Interviewer: The target is antibiotic biosynthesis monooxygenase from Zymomonas: MPNKKEYKTVVAVIHALPQYDDEVEKGLSDLAIQVRAEPGNVTFMPYRNVSESHSYIVYEIYQNETAFLQHVNAHYTRAFNKMLETAAKGGKSQVLEVSDIL

The starting binder is an antibody Fv: VH: EVQLVQSGAEVKKPGASVKVSCKASGYTFTDYFVHWVRQAPGQGLEWIGGIIAKYRGAIYRRKFQGRVTMTADTSTSTVYMELSSLRSEDTAVYYCARLDALDFDYWGQGTLVTVSS VL: DVQVTQSPSSLSASVGDRVTITCRSSQSINPVIPLNSISWYLHKPGKAPQLLIYEASKRASGVPDRFSGSGSGTDFTLTISSLQPEDFATYYCMQDYKGEFTFGQGTKVEIK

Co-folded model of the target and the binder:
């Protein structure tokens, strides 16, 4: 039997500039619709960080490395990241690759 | 100014391998895919695959899976495409191109690879 | 597998003519997955391809107003409203479907 799937899990952090907060939130909502339709996406959950204004956290799981790269390569992902160049501190999301501790 | 500069023309025999380089400048190299597209004589454009250095990963068109390897060197901002088990139909001009929200916005000058006996 | 077919394969035209090139995708429309990600490229021998139109209808920076794109579903069109001497080239549409790219076979626009 093949081993358990080696899911690709990432956590993205976005610090929206205050004047662009609504645009970033709407952009994440629209992006979630597209990403959740990807055959290789297992989870795409955007959250607002309640401890920090204009801070967003996105929890993402993809079936494998290739599925994640297809997501990164998708035109709607590229469009969202282009918007962040203006709308976020540092001009991009901070992406953390994570693994299970259990 | 964004630039992609490719290595020079190559002549190879069938069964050999070729490695073409694409040196990027004028942008944050690790943040963008670089893709490879070729044009055989008298043929249209054909997408091969792409790599993004930030995630150390590549996507390949199924036709090329198993024959193509793409790598990136962040210290020199250079992408490499290696195509193995060359055939005469692999004779083409190979282009690297940067992908962003505008699709392929910047292209290298092209590298002619000739596969002949 | 996505197939992208251009029509015509070639055409002859004079400076000042209106030129229309069509691009048809074999993939049916899925409203959840965007299938309107069509771009158009110009390619001249010895030069790298040049992006003209992205997202079916948006002109790339520096592209003259005479170039326009339209279409939806499976059918897309590039129009050159008044052909100029520099416009004699081969034109390609490209579909971006789930991060995989497919070019049409090309349309060669030749001087009459």
């Amino acid at each position: 039997m093949p081993n358990k799937k080696e899911y690709k899990t990432v956590v993205a952090v976005i610090h929206a500039l205050p004047q662009y907060d609504d645009e970033v939130e709407k952009g994440l909502s629209d992006l979630a619709i597209q990403v959740r339709a990807e055959p290789g996406n297992v989870t795409f959950m955007p959250y607002r960080n309640v401890s920090e204004s204009h801070s967003y956290i996105v929890y993402e799981i993809y079936q494998n490395e290739t599925a994640f790269l297809q997501h990164v390569n998708a035109h709607y992902t590229r469009a969202f990241n282009k918007m962040l160049e203006t709308a976020a501190k540092g001009g991009k999301s901070q992406v953390l690759e994570v693994s299970d501790i259990l | 100014e964004v630039q992609l500069v490719q290595s020079g023309a190559e002549v190879k025999k069938p069964g050999a391998s070729v490695k073409v380089s694409c040196k990027a400048s004028g942008y944050t190299f690790t943040d963008y895919f670089v893709h490879w597209v070729r044009q055989a004589p008298g043929q249209g454009l054909e997408w091969i695959g792409g790599i993004i250095a930030k995630y150390r990963g590549a996507i390949y068109r199924r036709k090329f899976q198993g024959r193509v390897t793409m790598t990136a060197d962040t210290s020199t901002s250079t992408v490499y495409m290696e195509l193995s088990s060359l055939r005469s139909e692999d004779t083409a001009v190979y282009y690297c191109a940067r992908l962003d929200a505008l699709d392929f916005d910047y292209w290298g000058q092209g590298t002619l690879v000739t596969v002949s006996s | 597998d996505v197939q992208v077919t251009q029509s015509p394969s070639s055409l002859s035209a004079s400076v000042g003519d209106r030129v229309t090139i069509t691009c048809r995708s074999s993939q049916s429309i899925n409203p959840v997955i965007p299938l309107n990600s069509i771009s158009w490229y110009l390619h001249k021998p010895g030069k790298a391809p040049q992006l003209l139109i992205y997202e079916a209808s948006k002109r790339a920076s520096g592209v003259p107003d005479r170039f326009s794109g339209s279409g939806s579903g499976t059918d897309f069109t590039l129009t050159i409203s008044s052909l100029q001497p520099e416009d004699f080239a081969t034109y390609y549409c490209m579909q971006d479907y789930k991060g995989e790219f497919t070019f049409g076979q090309g349309t060669k626009v030749e001087i009459k």

Where do they meet?

Designer: Mostly along a helical stretch of the target. All structures and binding outcomes here are computational estimates, and none has been measured. Numbering runs sequentially along each chain, without an antibody scheme.

Heavy-chain F33, Y55 and I59 cover a patch formed by target F68, L69, Q70, V72, N73 and V95. Target N73 also hydrogen-bonds with heavy-chain H35 and the backbone of light-chain G99. CDR-H3 lies against target R78 and K82, while salt bridges join light-chain D96 to target R78 and heavy-chain D31 to target K92.

Interviewer: What happens with heavy-chain I59R/D103I plus light-chain G99R?

Designer: That variant is much less likely to bind, by the model. In the starting design, heavy-chain I59 rests on target L69, Q70 and N73, heavy-chain D103 grazes target R78, and light-chain G99 bonds to target N73. Two long, charged arginines may crowd that area, but the variant has no reliable predicted placement, and the mutations cannot be judged separately.

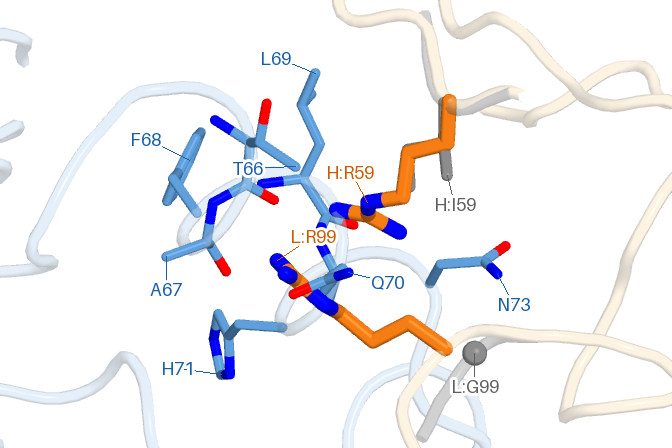
Heavy-chain I59R and light-chain G99R are overlaid on the earlier pose near target L69, Q70 and N73, with old side chains gray, new ones orange and target residues blue. Each close-up shows one of several predicted models, with close polar atoms joined by dashes; the text goes by what most predictions agree on, which may be fewer bonds.

Interviewer: And heavy-chain F33R/I52T?

Designer: The model makes binding far less likely. Heavy-chain F33, in CDR-H1, sits against target L69, V72 and N73, with heavy-chain I52 brushing the first two. No dependable pose emerges for the variant. My inference is that charged and polar replacements suit this largely greasy surface poorly.

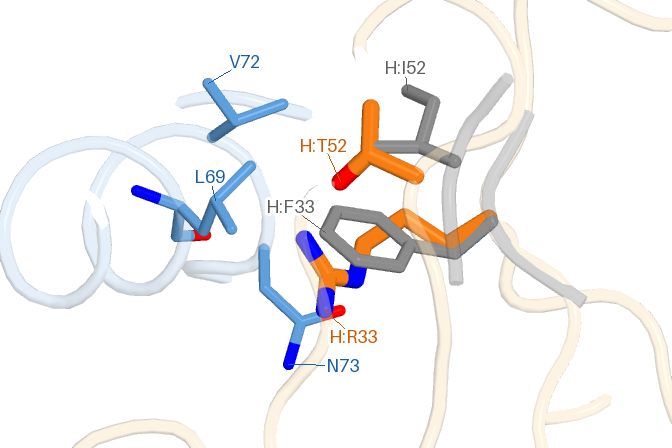
Heavy-chain F33R/I52T is overlaid on the earlier pose beside target L69, V72 and N73.

Interviewer: What about heavy-chain F33V/R56K/D100K?

Designer: It too is much less likely to bind, by the model, and its position is uncertain. Valine is hydrophobic but lacks the reach of the heavy-chain F33 ring. Heavy-chain D100 has a backbone hydrogen bond to target R78, so lysine there could bring positive charges together. Heavy-chain R56 has no consistent contact to lose.

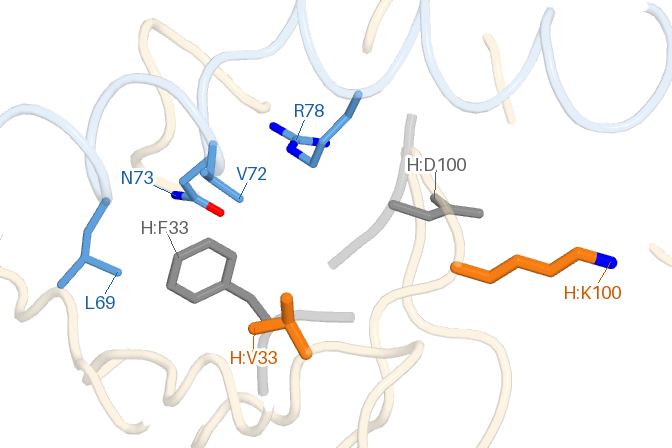
Heavy-chain F33V/D100K is shown with target L69, V72, N73 and R78.

Interviewer: How does heavy-chain F33T/Y55V fare?

Designer: Its predicted chance of binding falls sharply, so the starting design remains the current lead. Heavy-chain Y55, in CDR-H2, covers target F68, V72 and V95, sharing V72 with heavy-chain F33. Shrinking both rings probably strips away much of that packing, though the new contacts cannot be placed reliably.

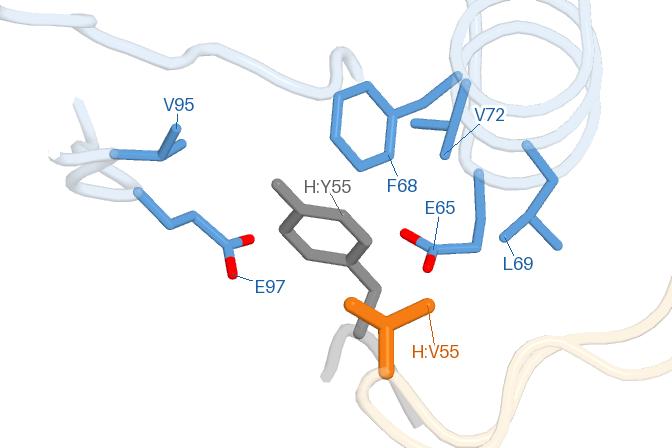
Heavy-chain Y55V is shown with target F68, V72 and V95.

Interviewer: What does light-chain N36G do?

Designer: It makes the design more likely to bind, by the model, and becomes the current lead. The asparagine in CDR-L1 has no stable contact, and the glycine only skims target H75. The gains come next door: light-chain I33 meets target I33, the backbone of light-chain P34 hydrogen-bonds to target Q34, and light-chain L35 rests on target A37. Glycine's backbone freedom may let the loop settle against this additional helix.

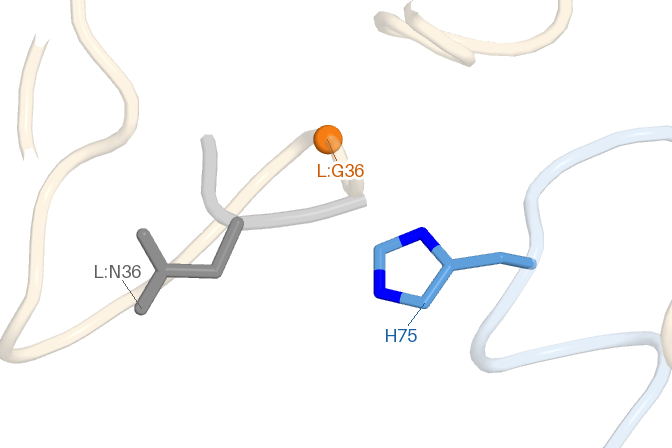
Light-chain N36G is shown near target H75, with the old binder overlaid on the new pose.

Interviewer: On that background, what about heavy-chain D31E/A101N?

Designer: Binding is about equally likely, by the model, so neither is kept. Heavy-chain E31 gives up the salt bridge to target K92. Heavy-chain N101 trades alanine's contacts with target R78 for packing on target N81 and a hydrogen bond to target E85, while still touching K82. A backbone bond to target R78 also shifts from heavy-chain D100 to L102. Gains and losses plausibly cancel.

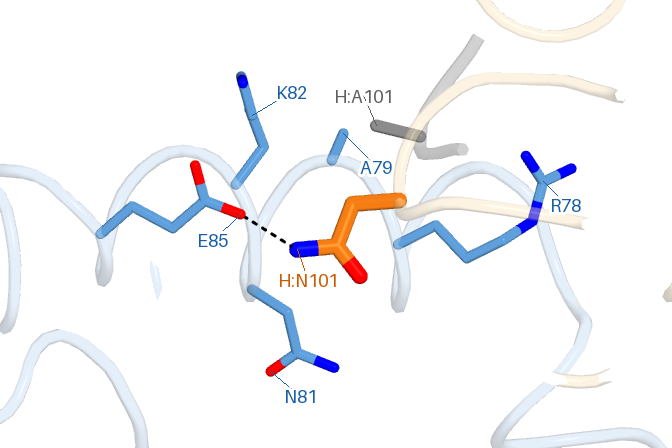
Heavy-chain A101N is shown with target R78, N81, K82 and E85.

Interviewer: And light-chain V32S/I38F/K98L?

Designer: The model rates this more likely to bind, and all three join the current lead. Light-chain positions 32 and 38 make no lasting target contact before or after. Position 98, in CDR-L3, lies against target P39 as either lysine or leucine. Leucine may suit that nonpolar ring, but the contacts neither explain the gain nor single out a mutation.

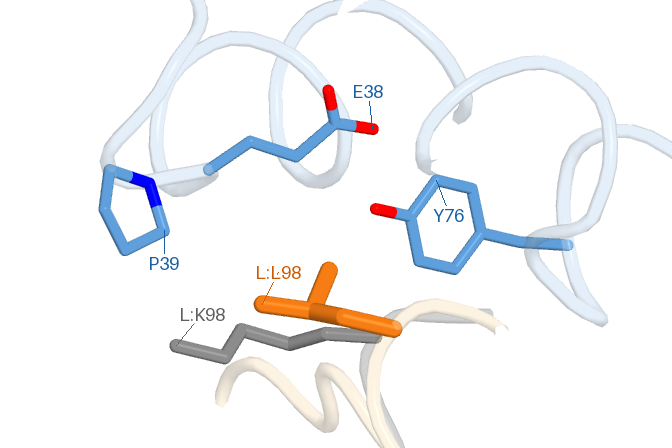
Light-chain K98L is shown with target E38, P39 and Y76.

Interviewer: What comes of heavy-chain F33L/L99F/L102F?

Designer: It is less likely to bind than the current lead, by the model. Heavy-chain L33 keeps target N73 but loses L69 and V72, and the hydrogen bond from heavy-chain H35 to target N73 disappears, although heavy-chain I52 picks up target V72. The new CDR-H3 rings seem to add little: F99 meets target R78 as leucine does, and F102 merely grazes target A79.

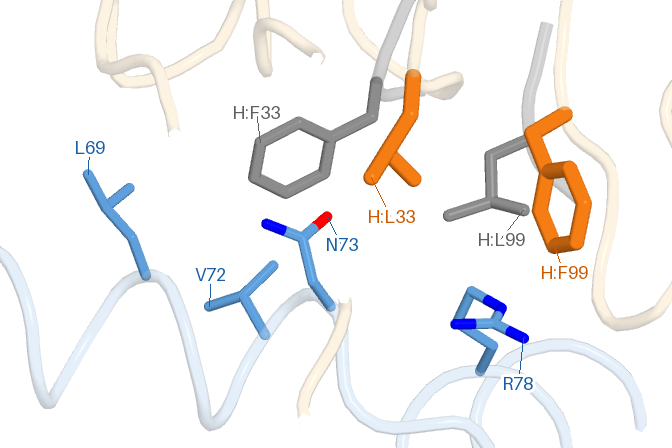
Heavy-chain F33L/L99F is shown with target L69, V72, N73 and R78.

Interviewer: How about light-chain L98Y/E100R?

Designer: Binding becomes far less likely in the prediction, with no trustworthy pose. In the current lead, light-chain L98 rests on target P39 and light-chain E100 lightly touches target Q70. A bulkier ring or the charge reversal could disturb CDR-L3, where the intervening G99 bonds to target N73.

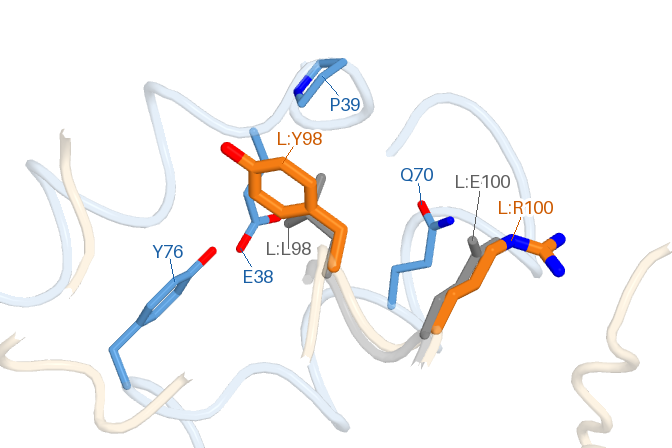
Light-chain L98Y/E100R is overlaid on the earlier pose near target E38, P39, Q70 and Y76.

Interviewer: And heavy-chain A101G alone?

Designer: The modelled likelihood of binding hardly moves, and alanine stays. Glycine exchanges packing on target R78 and K82 for a backbone hydrogen bond to R78. Neighbouring heavy-chain D100 gains a salt bridge to target K82 but also approaches the negative target E85, which may offset the benefit.

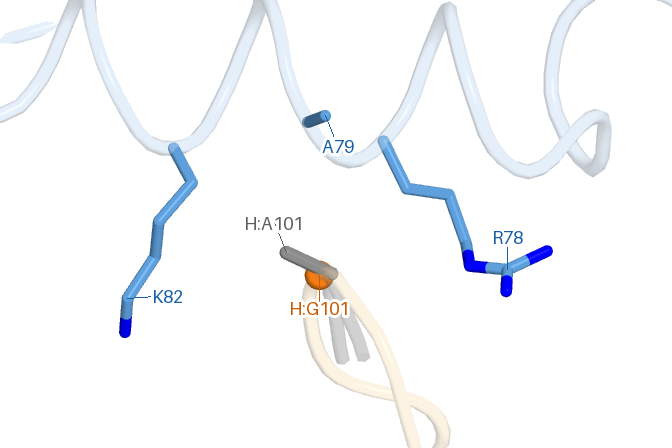
Heavy-chain A101G is shown with target R78, A79 and K82.

Interviewer: What about heavy-chain F104E with light-chain A56I?

Designer: This pair is more likely to bind, by the model, and both are carried forward. Neither position, in CDR-H3 and CDR-L2 respectively, steadily touches the target before or after. Elsewhere, heavy-chain L102 settles onto target R78 and A79, and heavy-chain Y55 reaches target E97. Heavy-chain L99 and A101 lose packing on target R78, and A101 also leaves target K82. This suggests an indirect rearrangement, which either mutation could drive.

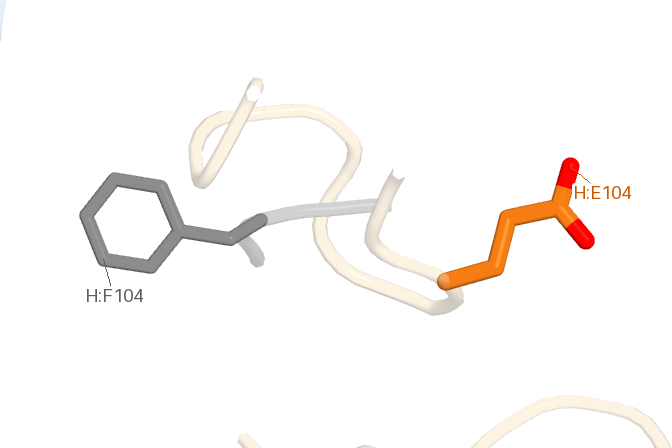
Heavy-chain F104E is shown with the old binder overlaid on the new pose and no target residue close enough to draw.

Interviewer: How does heavy-chain A58L with light-chain F101L compare?

Designer: The model finds it less likely to bind. Heavy-chain position 58 only brushes target L69 either way, while light-chain L101 loses the ring's faint contacts with target N73 and R78. Heavy-chain Y55 leaves target E97, and heavy-chain I59 leaves target Q70. Light-chain L98 moves from target P39 to Q70, and light-chain E55 gains target H75, apparently too little to compensate.

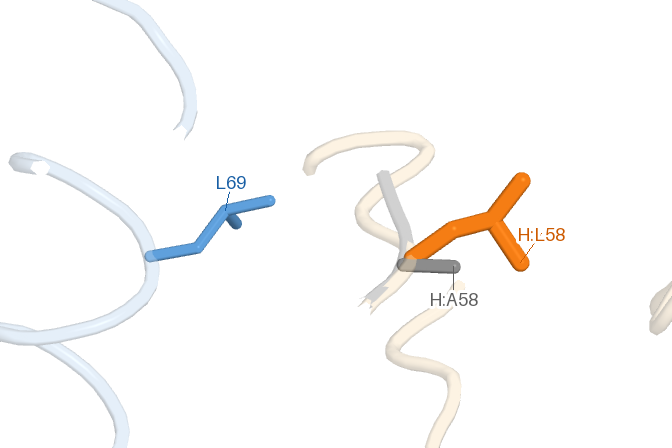
Heavy-chain A58L is shown beside target L69.

Interviewer: What does heavy-chain Y55F do?

Designer: It leaves binding about as likely, by the model, and the current lead stands. Phenylalanine covers the same target residues, F68, V72, V95 and E97, which suggests that the tyrosine hydroxyl contributes little.

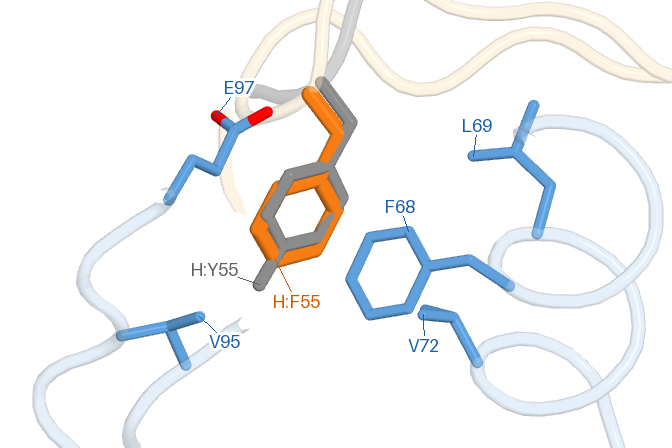
Heavy-chain Y55F is shown with target F68, V72, V95 and E97.

Interviewer: And light-chain L98E?

Designer: The predicted chance of binding is essentially unchanged, so leucine remains. Glutamate keeps the contact with target P39 and drops the one with target E38. This position apparently does not require a hydrophobic residue, perhaps because glutamate's methylene groups can also lie against proline.

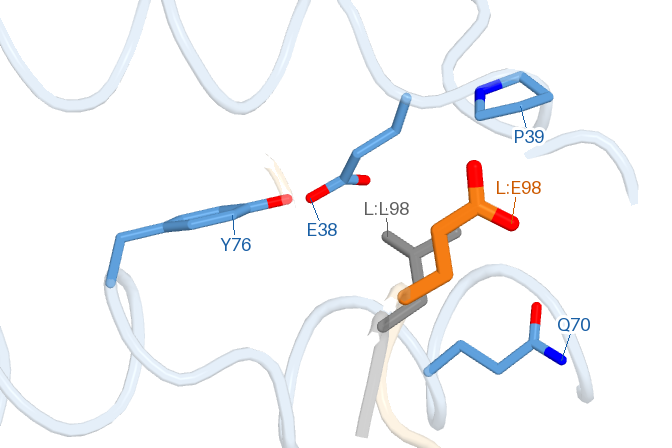
Light-chain L98E is shown with target E38, P39, Q70 and Y76.

Interviewer: What about heavy-chain Y55L with light-chain G36L?

Designer: That variant is less likely to bind, by the model. Heavy-chain L55 holds target F68 and V72 and adds L69, but loses the strand residues V95 and E97. Heavy-chain K54 also comes near target K92, a possible repulsion. Light-chain L36 still skims target H75, and its loop gains contacts with target Q34 and A37. I suspect the lost ring, though this pair cannot establish that.

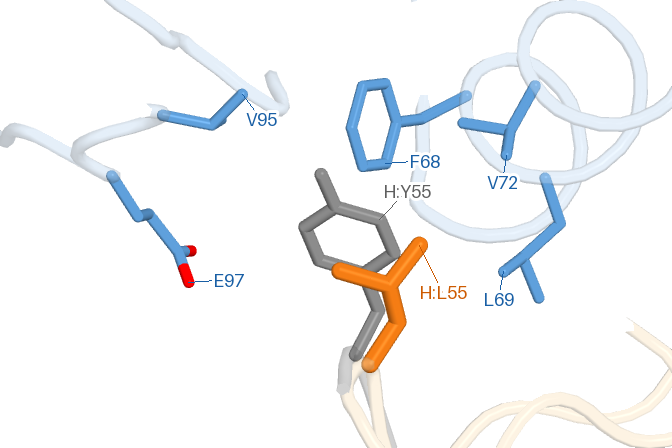
Heavy-chain Y55L is shown with target F68, L69, V72, V95 and E97.

Interviewer: And heavy-chain Y55I by itself?

Designer: Again the model makes binding less likely. Like leucine, isoleucine touches target F68, L69 and V72 but misses V95 and E97, and heavy-chain K54 approaches target K92. This isolates the position. Since phenylalanine is tolerated, an aromatic ring seems to span helix and strand in a way these aliphatic side chains cannot.

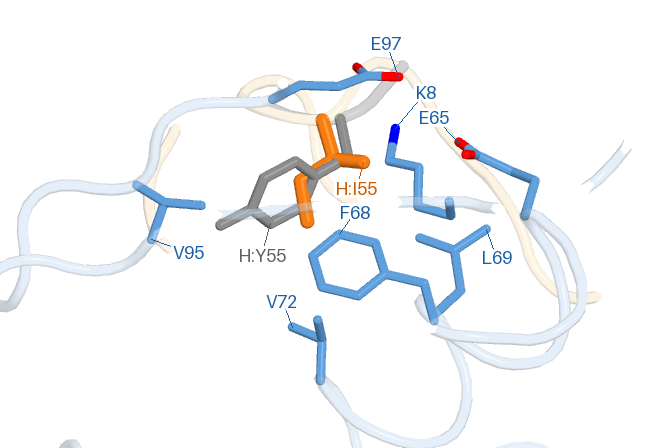
Heavy-chain Y55I is shown with target F68, L69, V72, V95 and E97.

Interviewer: What happens with heavy-chain Y32N/F33S/G57D?

Designer: It is much less likely to bind, by the model. Heavy-chain N32 loses tyrosine's hydrogen bond to target E85. Heavy-chain S33 abandons target L69 and V72 and scarcely reaches N73. Heavy-chain D57 presses on target L69 but puts negative charge near target E65. Heavy-chain H35 loses its bond to target N73, and heavy-chain Y55 slips off the strand. Extra helix contacts from heavy-chain I52 and Y55 apparently cannot make up for all this.

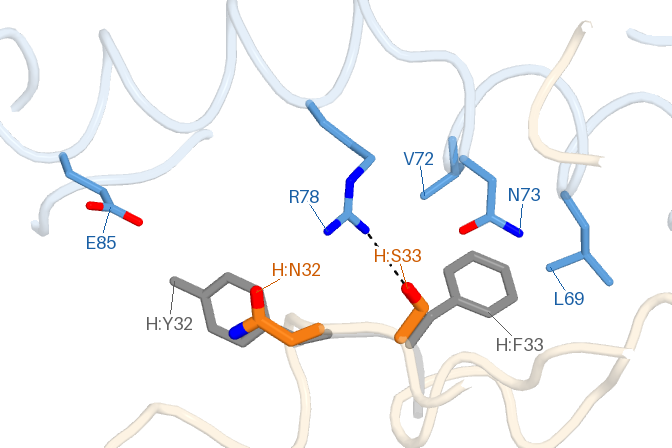
Heavy-chain Y32N/F33S is shown with target L69, V72, N73, R78 and E85.

Interviewer: Which design comes out best overall?

Designer: The one combining heavy-chain F104E with light-chain V32S/N36G/I38F/A56I/K98L. By the model, it is far more likely to bind than the start, and its interface is predicted with confidence.

Its sequence is: VH: EVQLVQSGAEVKKPGASVKVSCKASGYTFTDYFVHWVRQAPGQGLEWIGGIIAKYRGAIYRRKFQGRVTMTADTSTSTVYMELSSLRSEDTAVYYCARLDALDEDYWGQGTLVTVSS VL: DVQVTQSPSSLSASVGDRVTITCRSSQSINPSIPLGSFSWYLHKPGKAPQLLIYEISKRASGVPDRFSGSGSGTDFTLTISSLQPEDFATYYCMQDYLGEFTFGQGTKVEIK

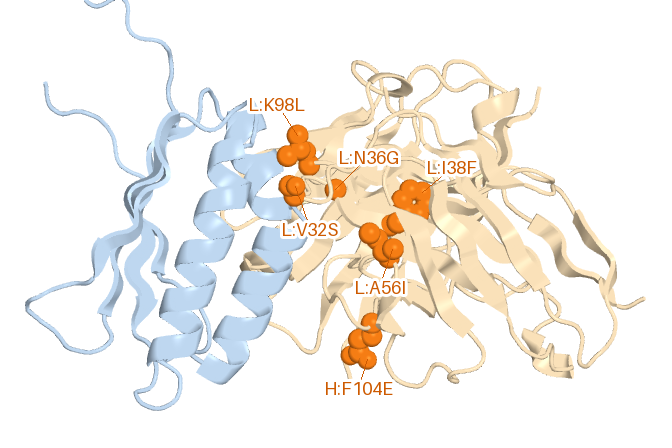
The whole final complex is shown with the target pale blue, the binder pale orange and side chains that differ from the start as orange spheres.

Interviewer: So what does this target want from a binder?

Designer: The predictions favor two aromatic rings on its hydrophobic patch: phenylalanine at heavy-chain 33 over target L69, V72 and N73, and tyrosine or phenylalanine at heavy-chain 55, reaching from target F68 and V72 to V95 and E97. The evidence for position 33 is less direct, since it only changes alongside other mutations.

Around that patch, the favored design keeps its polar partners: heavy-chain H35 and the light-chain G99 backbone for target N73, light-chain D96 for target R78, heavy-chain D31 for target K92, and heavy-chain Y32 for target E85. Heavy-chain L102 supplies nonpolar packing against target R78, A79 and K82. Glycine at light-chain 36 appears to help CDR-L1 reach the helix carrying target I33, Q34 and A37, so residues with little contact of their own deserve attention. Heavy-chain 101 and light-chain 98 allow some variation.

The predictions disfavor replacing either key ring with a smaller or charged side chain. More tentatively, they argue against putting arginine at light-chain 99 or 100, near target Q70 and N73, and against changes that cost heavy-chain H35 its hydrogen bond.